# A helical minibinder against ribosomal protein bS6

W71 of the target, the small ribosomal subunit protein bS6 from *Caldanaerobius fijiensis*, offers a broad aromatic ring on a β-strand. In the starting design, an 81-residue minibinder, P61, L64 and L65 of helix 3 all rest against it. The binder's helix 1 runs across target R74 to Y78 and on toward R115 and L117. All structures and changes in binding described here are computed, and none is measured.

Target sequence: MKKPEINDIINNRVSLVHCGPLSPEGGEGMRSYEFVYVLKPEVEEEKRNGLLERFKSIIGQKGEVTNVDEWGMRRLAYPIKKFNEGYYVFLEFNGERDIPSELETTCRVTDEILRYLIVKKGE

Starting binder sequence: QELSEDEAIDIALTMAIDFQEIFNKELGRDSSSETRRRLKRRAENAFNSLQSAMEKFGSKPTKLLFAIIDRAYKKFFKFLQ

Backbone model:
């Protein structure tokens, strides 16, 4: 029996797909995700809206945004880069599994974002 | 100790991000068993403290982040075992 490699564990390939060949059903190709990001408090509403529309556009290419919930400006328990507040946005979406990496890449190059998290629902 | 709901949300998100980073980092490193045990105990204590605070606050953001952290926590400890 083959022991899982670290890369297989990171990619979740052993635990999630160890019994799973390619399923022909289209529903198995779509996955549900949760996406939270936190913006610097000084980012203006126009830039916040533009970034949200960019994320919606990325998701819309291979999926569907199912919920957007702007939690708004909130106090941070600890300062991040000297900021004591952040603007929280929450999205739910369904889509193909390469969407999260594209969102993550966008977040990493976007200076306005203090923190972000993308999680597959159910895992 | 009295956390505001905003502070609980921030701590919850911080915890989720930290778990994900630790999970990814420890997969790429050969950590001592004592280091892993200490990190596990720290995570357990933080999770238990946050769980108590989250039971006080019922807003949708708080419940969603708690659900995310619960899933991340279970995955993290499953990997460490």

Each design makes one change to the parent, the best binder so far, and is compared with it.

## 1. I17Y

The I17Y variant is predicted to associate far less readily than the parent. In helix 1, the isoleucine packs against target R115 and L117, whereas the tyrosine variant yields no reliable pose. The aromatic ring may be too bulky for this spot.

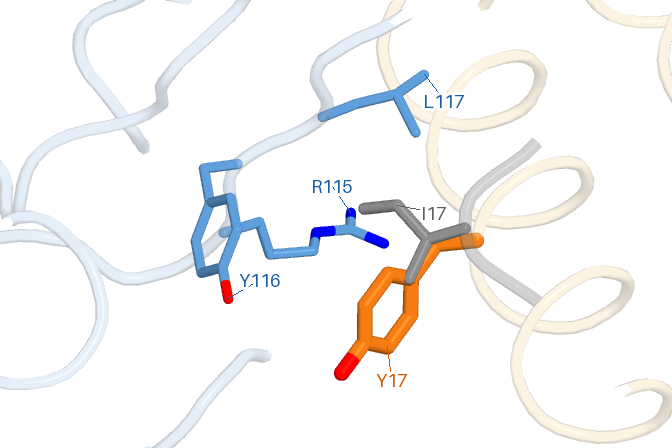
I17Y overlaid on the parent's pose near target R115, Y116 and L117, with the old side chain gray, the new one orange and target residues blue. Each close-up shows one of several predicted models, with close polar atoms joined by dashes; a bond that most other predictions lack is treated as absent in the text.

## 2. P61R

With P61R, the computed hold on the target is looser. Arginine keeps the proline's contact with target W71 and forms a salt bridge to D69, but brings its positive charge close to R74. The binder shifts, and despite new packing elsewhere, its D6 loses packing on target R74 and R75 and a backbone hydrogen bond. A long side chain may fit poorly here, with repulsion adding to the cost.

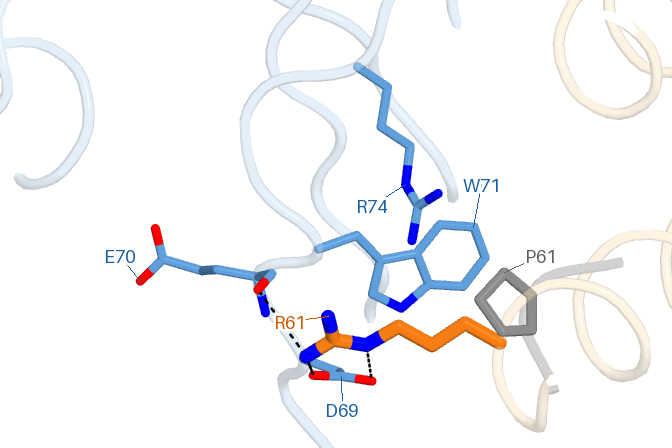
P61R beside target D69, W71 and R74.

## 3. D6Y

The model indicates that D6Y greatly weakens the interface. This helix 1 aspartate forms a salt bridge with target R74 and a hydrogen bond to the R75 backbone. With tyrosine, the binder cannot be placed confidently, plausibly because a large neutral ring cannot reproduce that pairing.

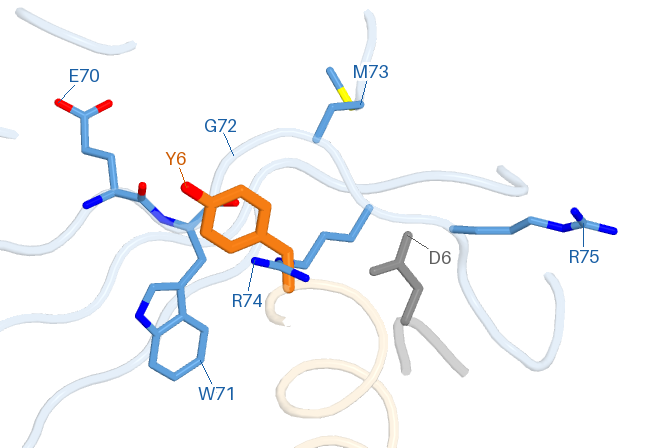
D6Y overlaid on the parent's pose near target W71, R74 and R75.

## 4. D10S

For D10S, binding is expected to rise. Serine retains the aspartate's packing on target L76 and A77 and its hydrogen bond to the A77 backbone. The bond to the Y78 backbone and the salt bridge to R115 disappear, as does binder T14's hydrogen bond to R115. These losses do not explain a gain, but a small neutral group may cost less to bury than a carboxylate. D10S is carried forward.

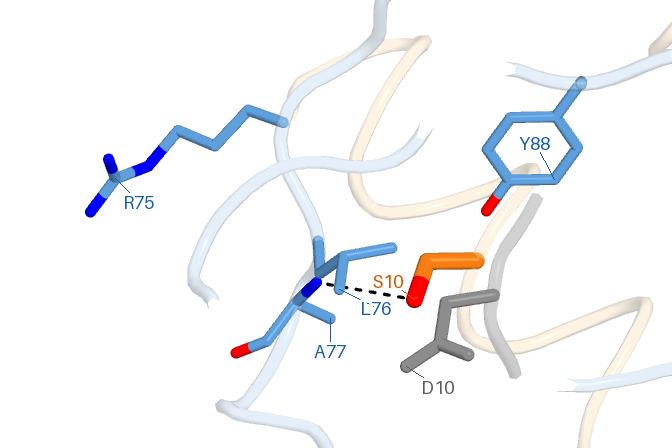
D10S near target L76 and A77, with the old binder overlaid on the new pose.

## 5. S59D

A binder carrying S59D is predicted to fall far short of the parent. The serine, in the loop before helix 3, has no consistent target contact, and the aspartate only grazes target R74. The pose moves and binder R71 leaves target G122, which seems too little to account for the loss.

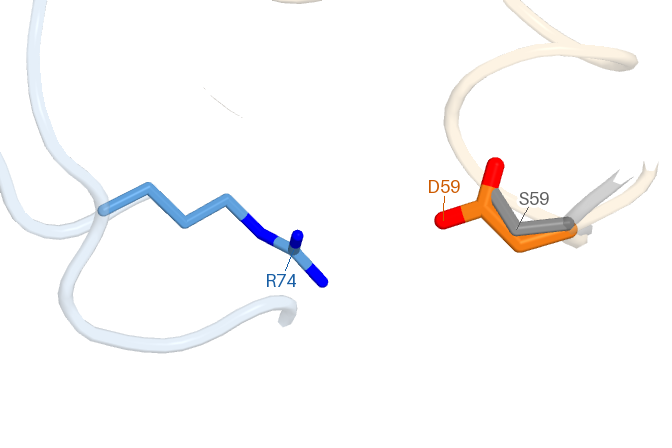
S59D near target R74, with the old binder overlaid on the new pose.

## 6. Q20H

In the model, Q20H associates about as readily as the parent. The helix 1 glutamine hydrogen-bonds to the backbone of target I118; histidine instead lies against L117 and V119 in a shifted pose. The exchange appears even, and glutamine stays.

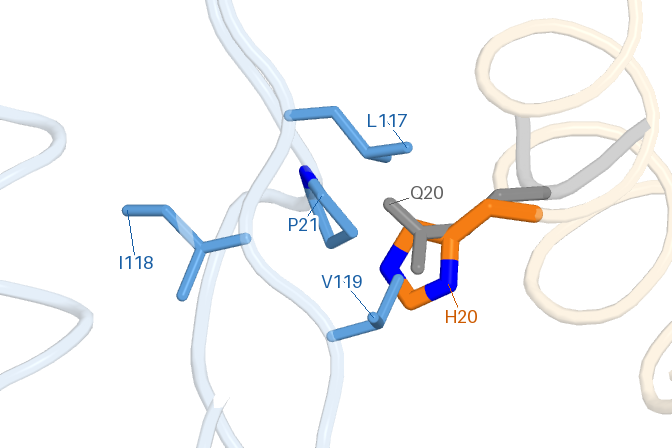
Q20H near target L117, I118 and V119, with the old binder overlaid on the new pose.

## 7. I68T

I68T loosens the predicted grip on the target. Like the isoleucine in helix 3, threonine touches target E34 and V119, and it adds a hydrogen bond to E34. The pose shifts, and binder R71 loses target G122. The new bond apparently cannot make up for a smaller nonpolar surface.

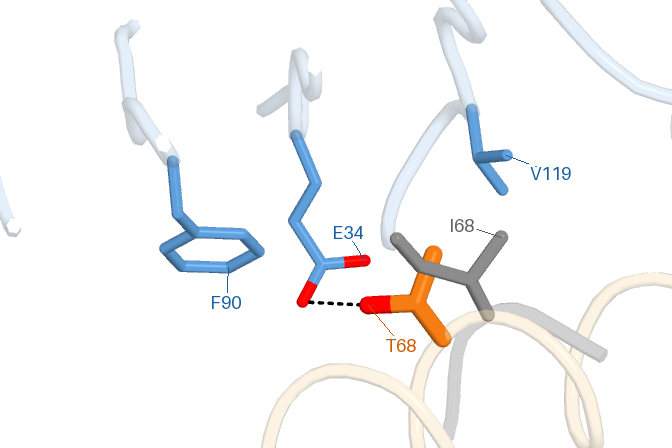
I68T near target E34, F90 and V119, with the old binder overlaid on the new pose.

## 8. L65I

According to the model, L65I strengthens the interface. Both isomers pack on target W71, but the pose adjusts so that binder I9 also reaches W71 and binder P61 meets R74, while binder R71 leaves G122. Branching nearer the backbone may seat the helices better around the tryptophan. L65I joins D10S in the parent.

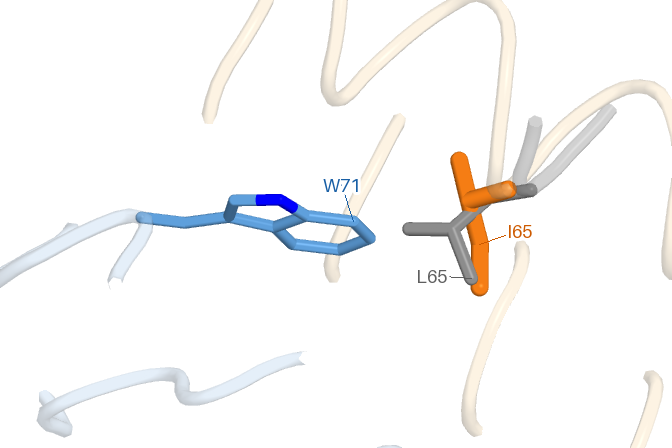
L65I against target W71, with the old binder overlaid on the new pose.

## 9. P61M

Binding is expected to fall steeply with P61M. The proline now touches both target W71 and R74, and the methionine variant gives no dependable pose. Since methionine is uncharged, the result suggests that the compact ring at the start of helix 3 matters in itself.

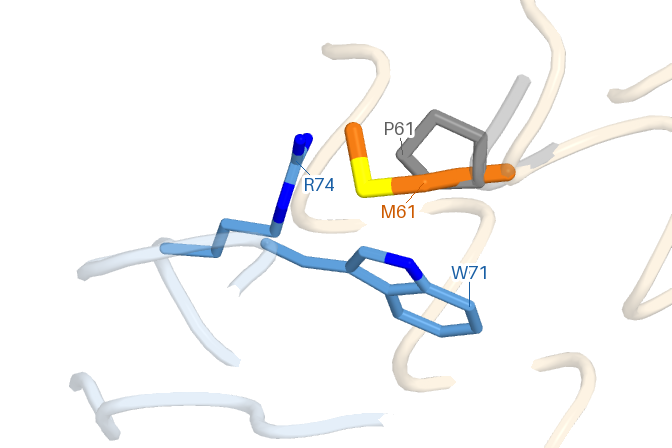
P61M overlaid on the parent's pose near target W71 and R74.

## 10. I68L

With I68L present, the binder is predicted to underperform the parent. Leucine keeps target V119 but trades E34 for L117, and in the altered pose binder I9 loses W71. Taken with I68T, this suggests that the position needs both the size and the shape of isoleucine.

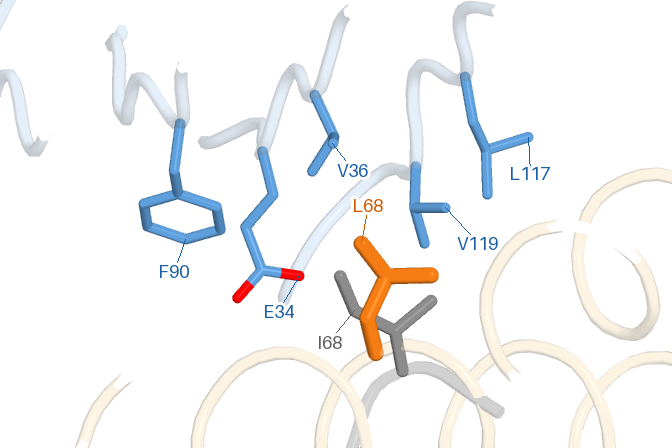
I68L among target E34, L117 and V119.

## 11. I9R

The I9R variant is computed to associate much less readily. From helix 1, the isoleucine packs on target W71, R74 and Y88; with arginine, no trustworthy pose emerges. A long cation probably suits neither the tight aromatic surroundings nor the nearby R74.

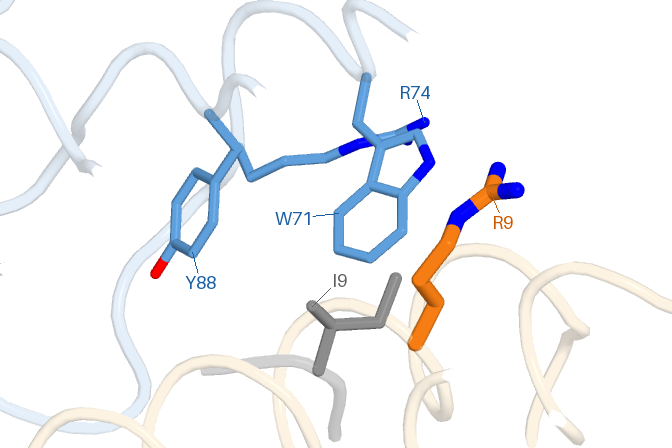
I9R near target W71, R74 and Y88.

## 12. L64R

L64R leaves the modelled hold about the same. Arginine preserves the leucine's packing on target W71 and F90, presumably through its aliphatic stem, and forms a salt bridge with E92. The pose shifts and binder I9 loses W71, perhaps offsetting the new bridge. Leucine is retained.

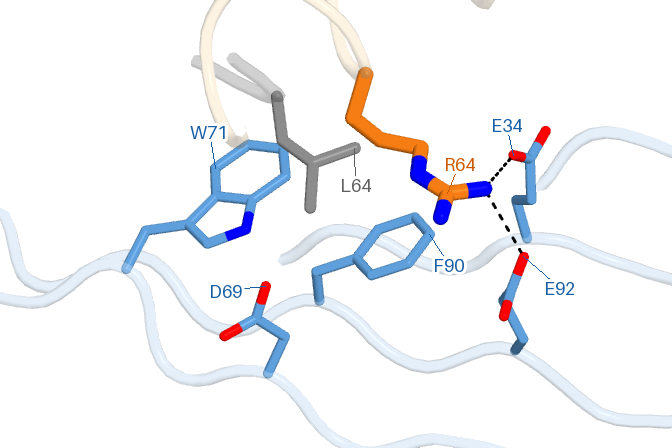
L64R beside target W71, F90 and E92.

## 13. K60H

The model finds that K60H sharply weakens the interface. The helix 3 lysine brushes target N67 and D69, while histidine brushes only D69, and binder I9 slips off W71 as the pose moves. Such faint contacts explain little, although losing a positive charge near D69 may contribute.

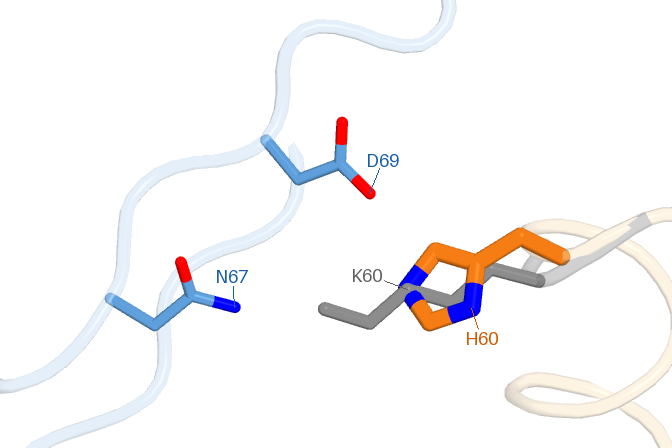
K60H near target N67 and D69.

## 14. F76M

For F76M, the model expects stronger binding. Neither side chain at this helix 3 position touches the target consistently, so the contacts offer no explanation. The pose does shift, possibly through repacking within the binder. F76M is kept alongside D10S and L65I.

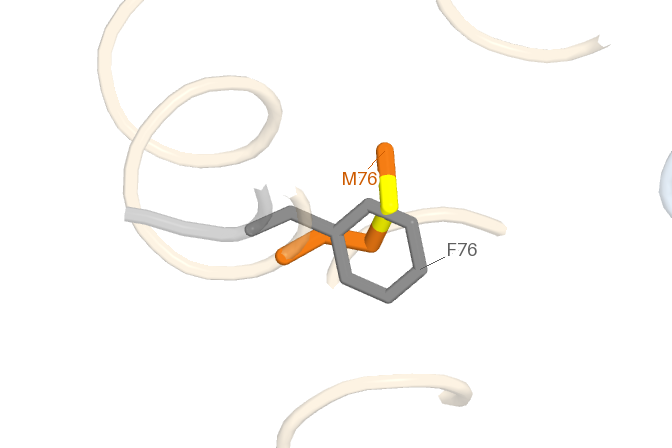
F76M with the old binder overlaid on the new pose and no target residue close enough to be drawn.

## 15. P61M

Introduced into this parent, P61M is predicted to leave the binder far behind. Methionine touches target W71 and R74 as proline does, but the binder moves. Its D6 and Q20 lose their hydrogen bonds to the target backbone, and its K60 loses a salt bridge with target D69. New packing by binder T14 and Q20 apparently does not compensate, again suggesting that a long side chain here unseats the binder.

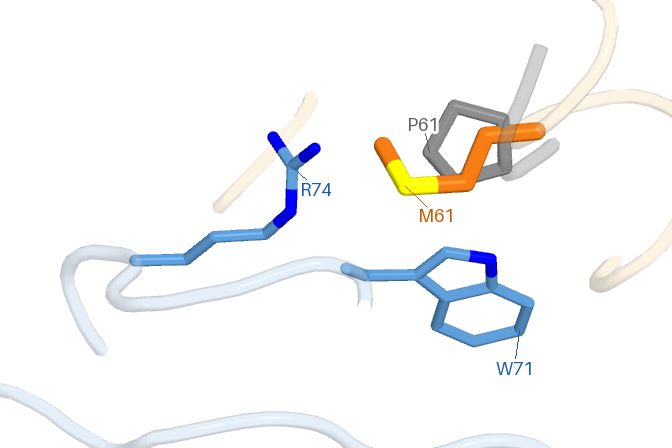
P61M against target W71 and R74.

## 16. I11L

The I11L variant is predicted to associate about as readily as the parent. In helix 1, leucine keeps the isoleucine's contacts with target I6 and A77 and adds target I9 and Y78, which binder T14 also reaches in the shifted pose. The extra contacts bring no clear benefit, so isoleucine remains.

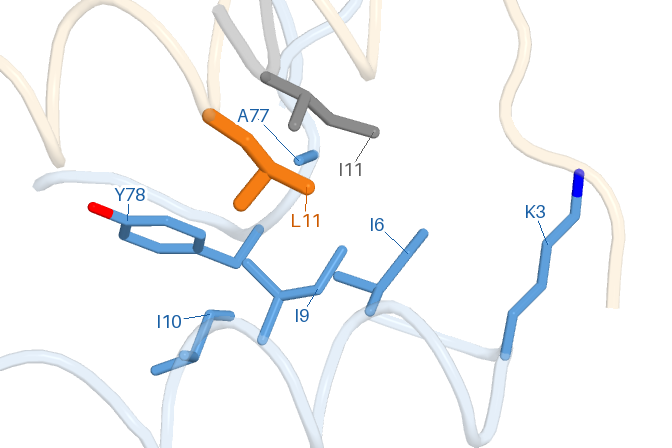
I11L among target I6, I9, A77 and Y78.

## The best design and what the target favors

The best design, D10S/L65I/F76M, has a confidently modelled interface and is predicted to bind far better than the starting binder.

Final binder sequence: QELSEDEAISIALTMAIDFQEIFNKELGRDSSSETRRRLKRRAENAFNSLQSAMEKFGSKPTKLIFAIIDRAYKKMFKFLQ

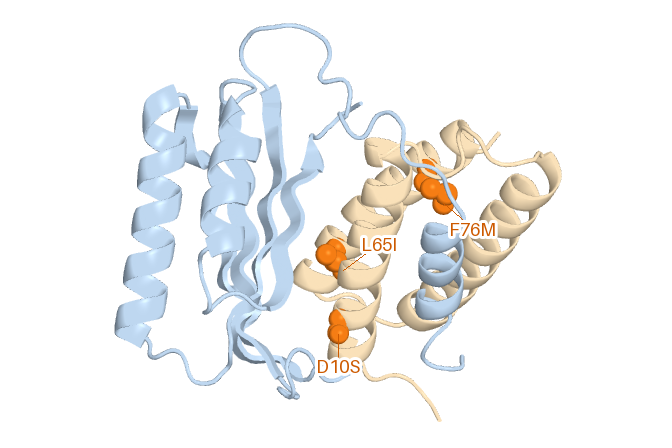
The final complex, with the target pale blue, the binder pale orange and the D10S/L65I/F76M side chains as orange spheres.

The predictions favor closely fitted nonpolar side chains around target W71: proline at binder position 61, isoleucine at 65, and leucine at 64, where arginine is also tolerated. They likewise favor isoleucine at binder positions 9, 17 and 68, facing target Y88, L117 and V119 respectively. Among polar residues, they prefer aspartate at 6 beside target R74, lysine at 60 near D69, and a small neutral serine at 10 against A77. Methionine is preferred to phenylalanine at 76, away from the interface, and positions 11 and 20 allow some latitude.

The predictions disfavor tyrosine at binder positions 6 and 17, arginine at 9, long side chains at 61, aspartate at 59, histidine at 60, and threonine or leucine at 68. Across these designs, a good fit appears to matter more than an added salt bridge or hydrogen bond.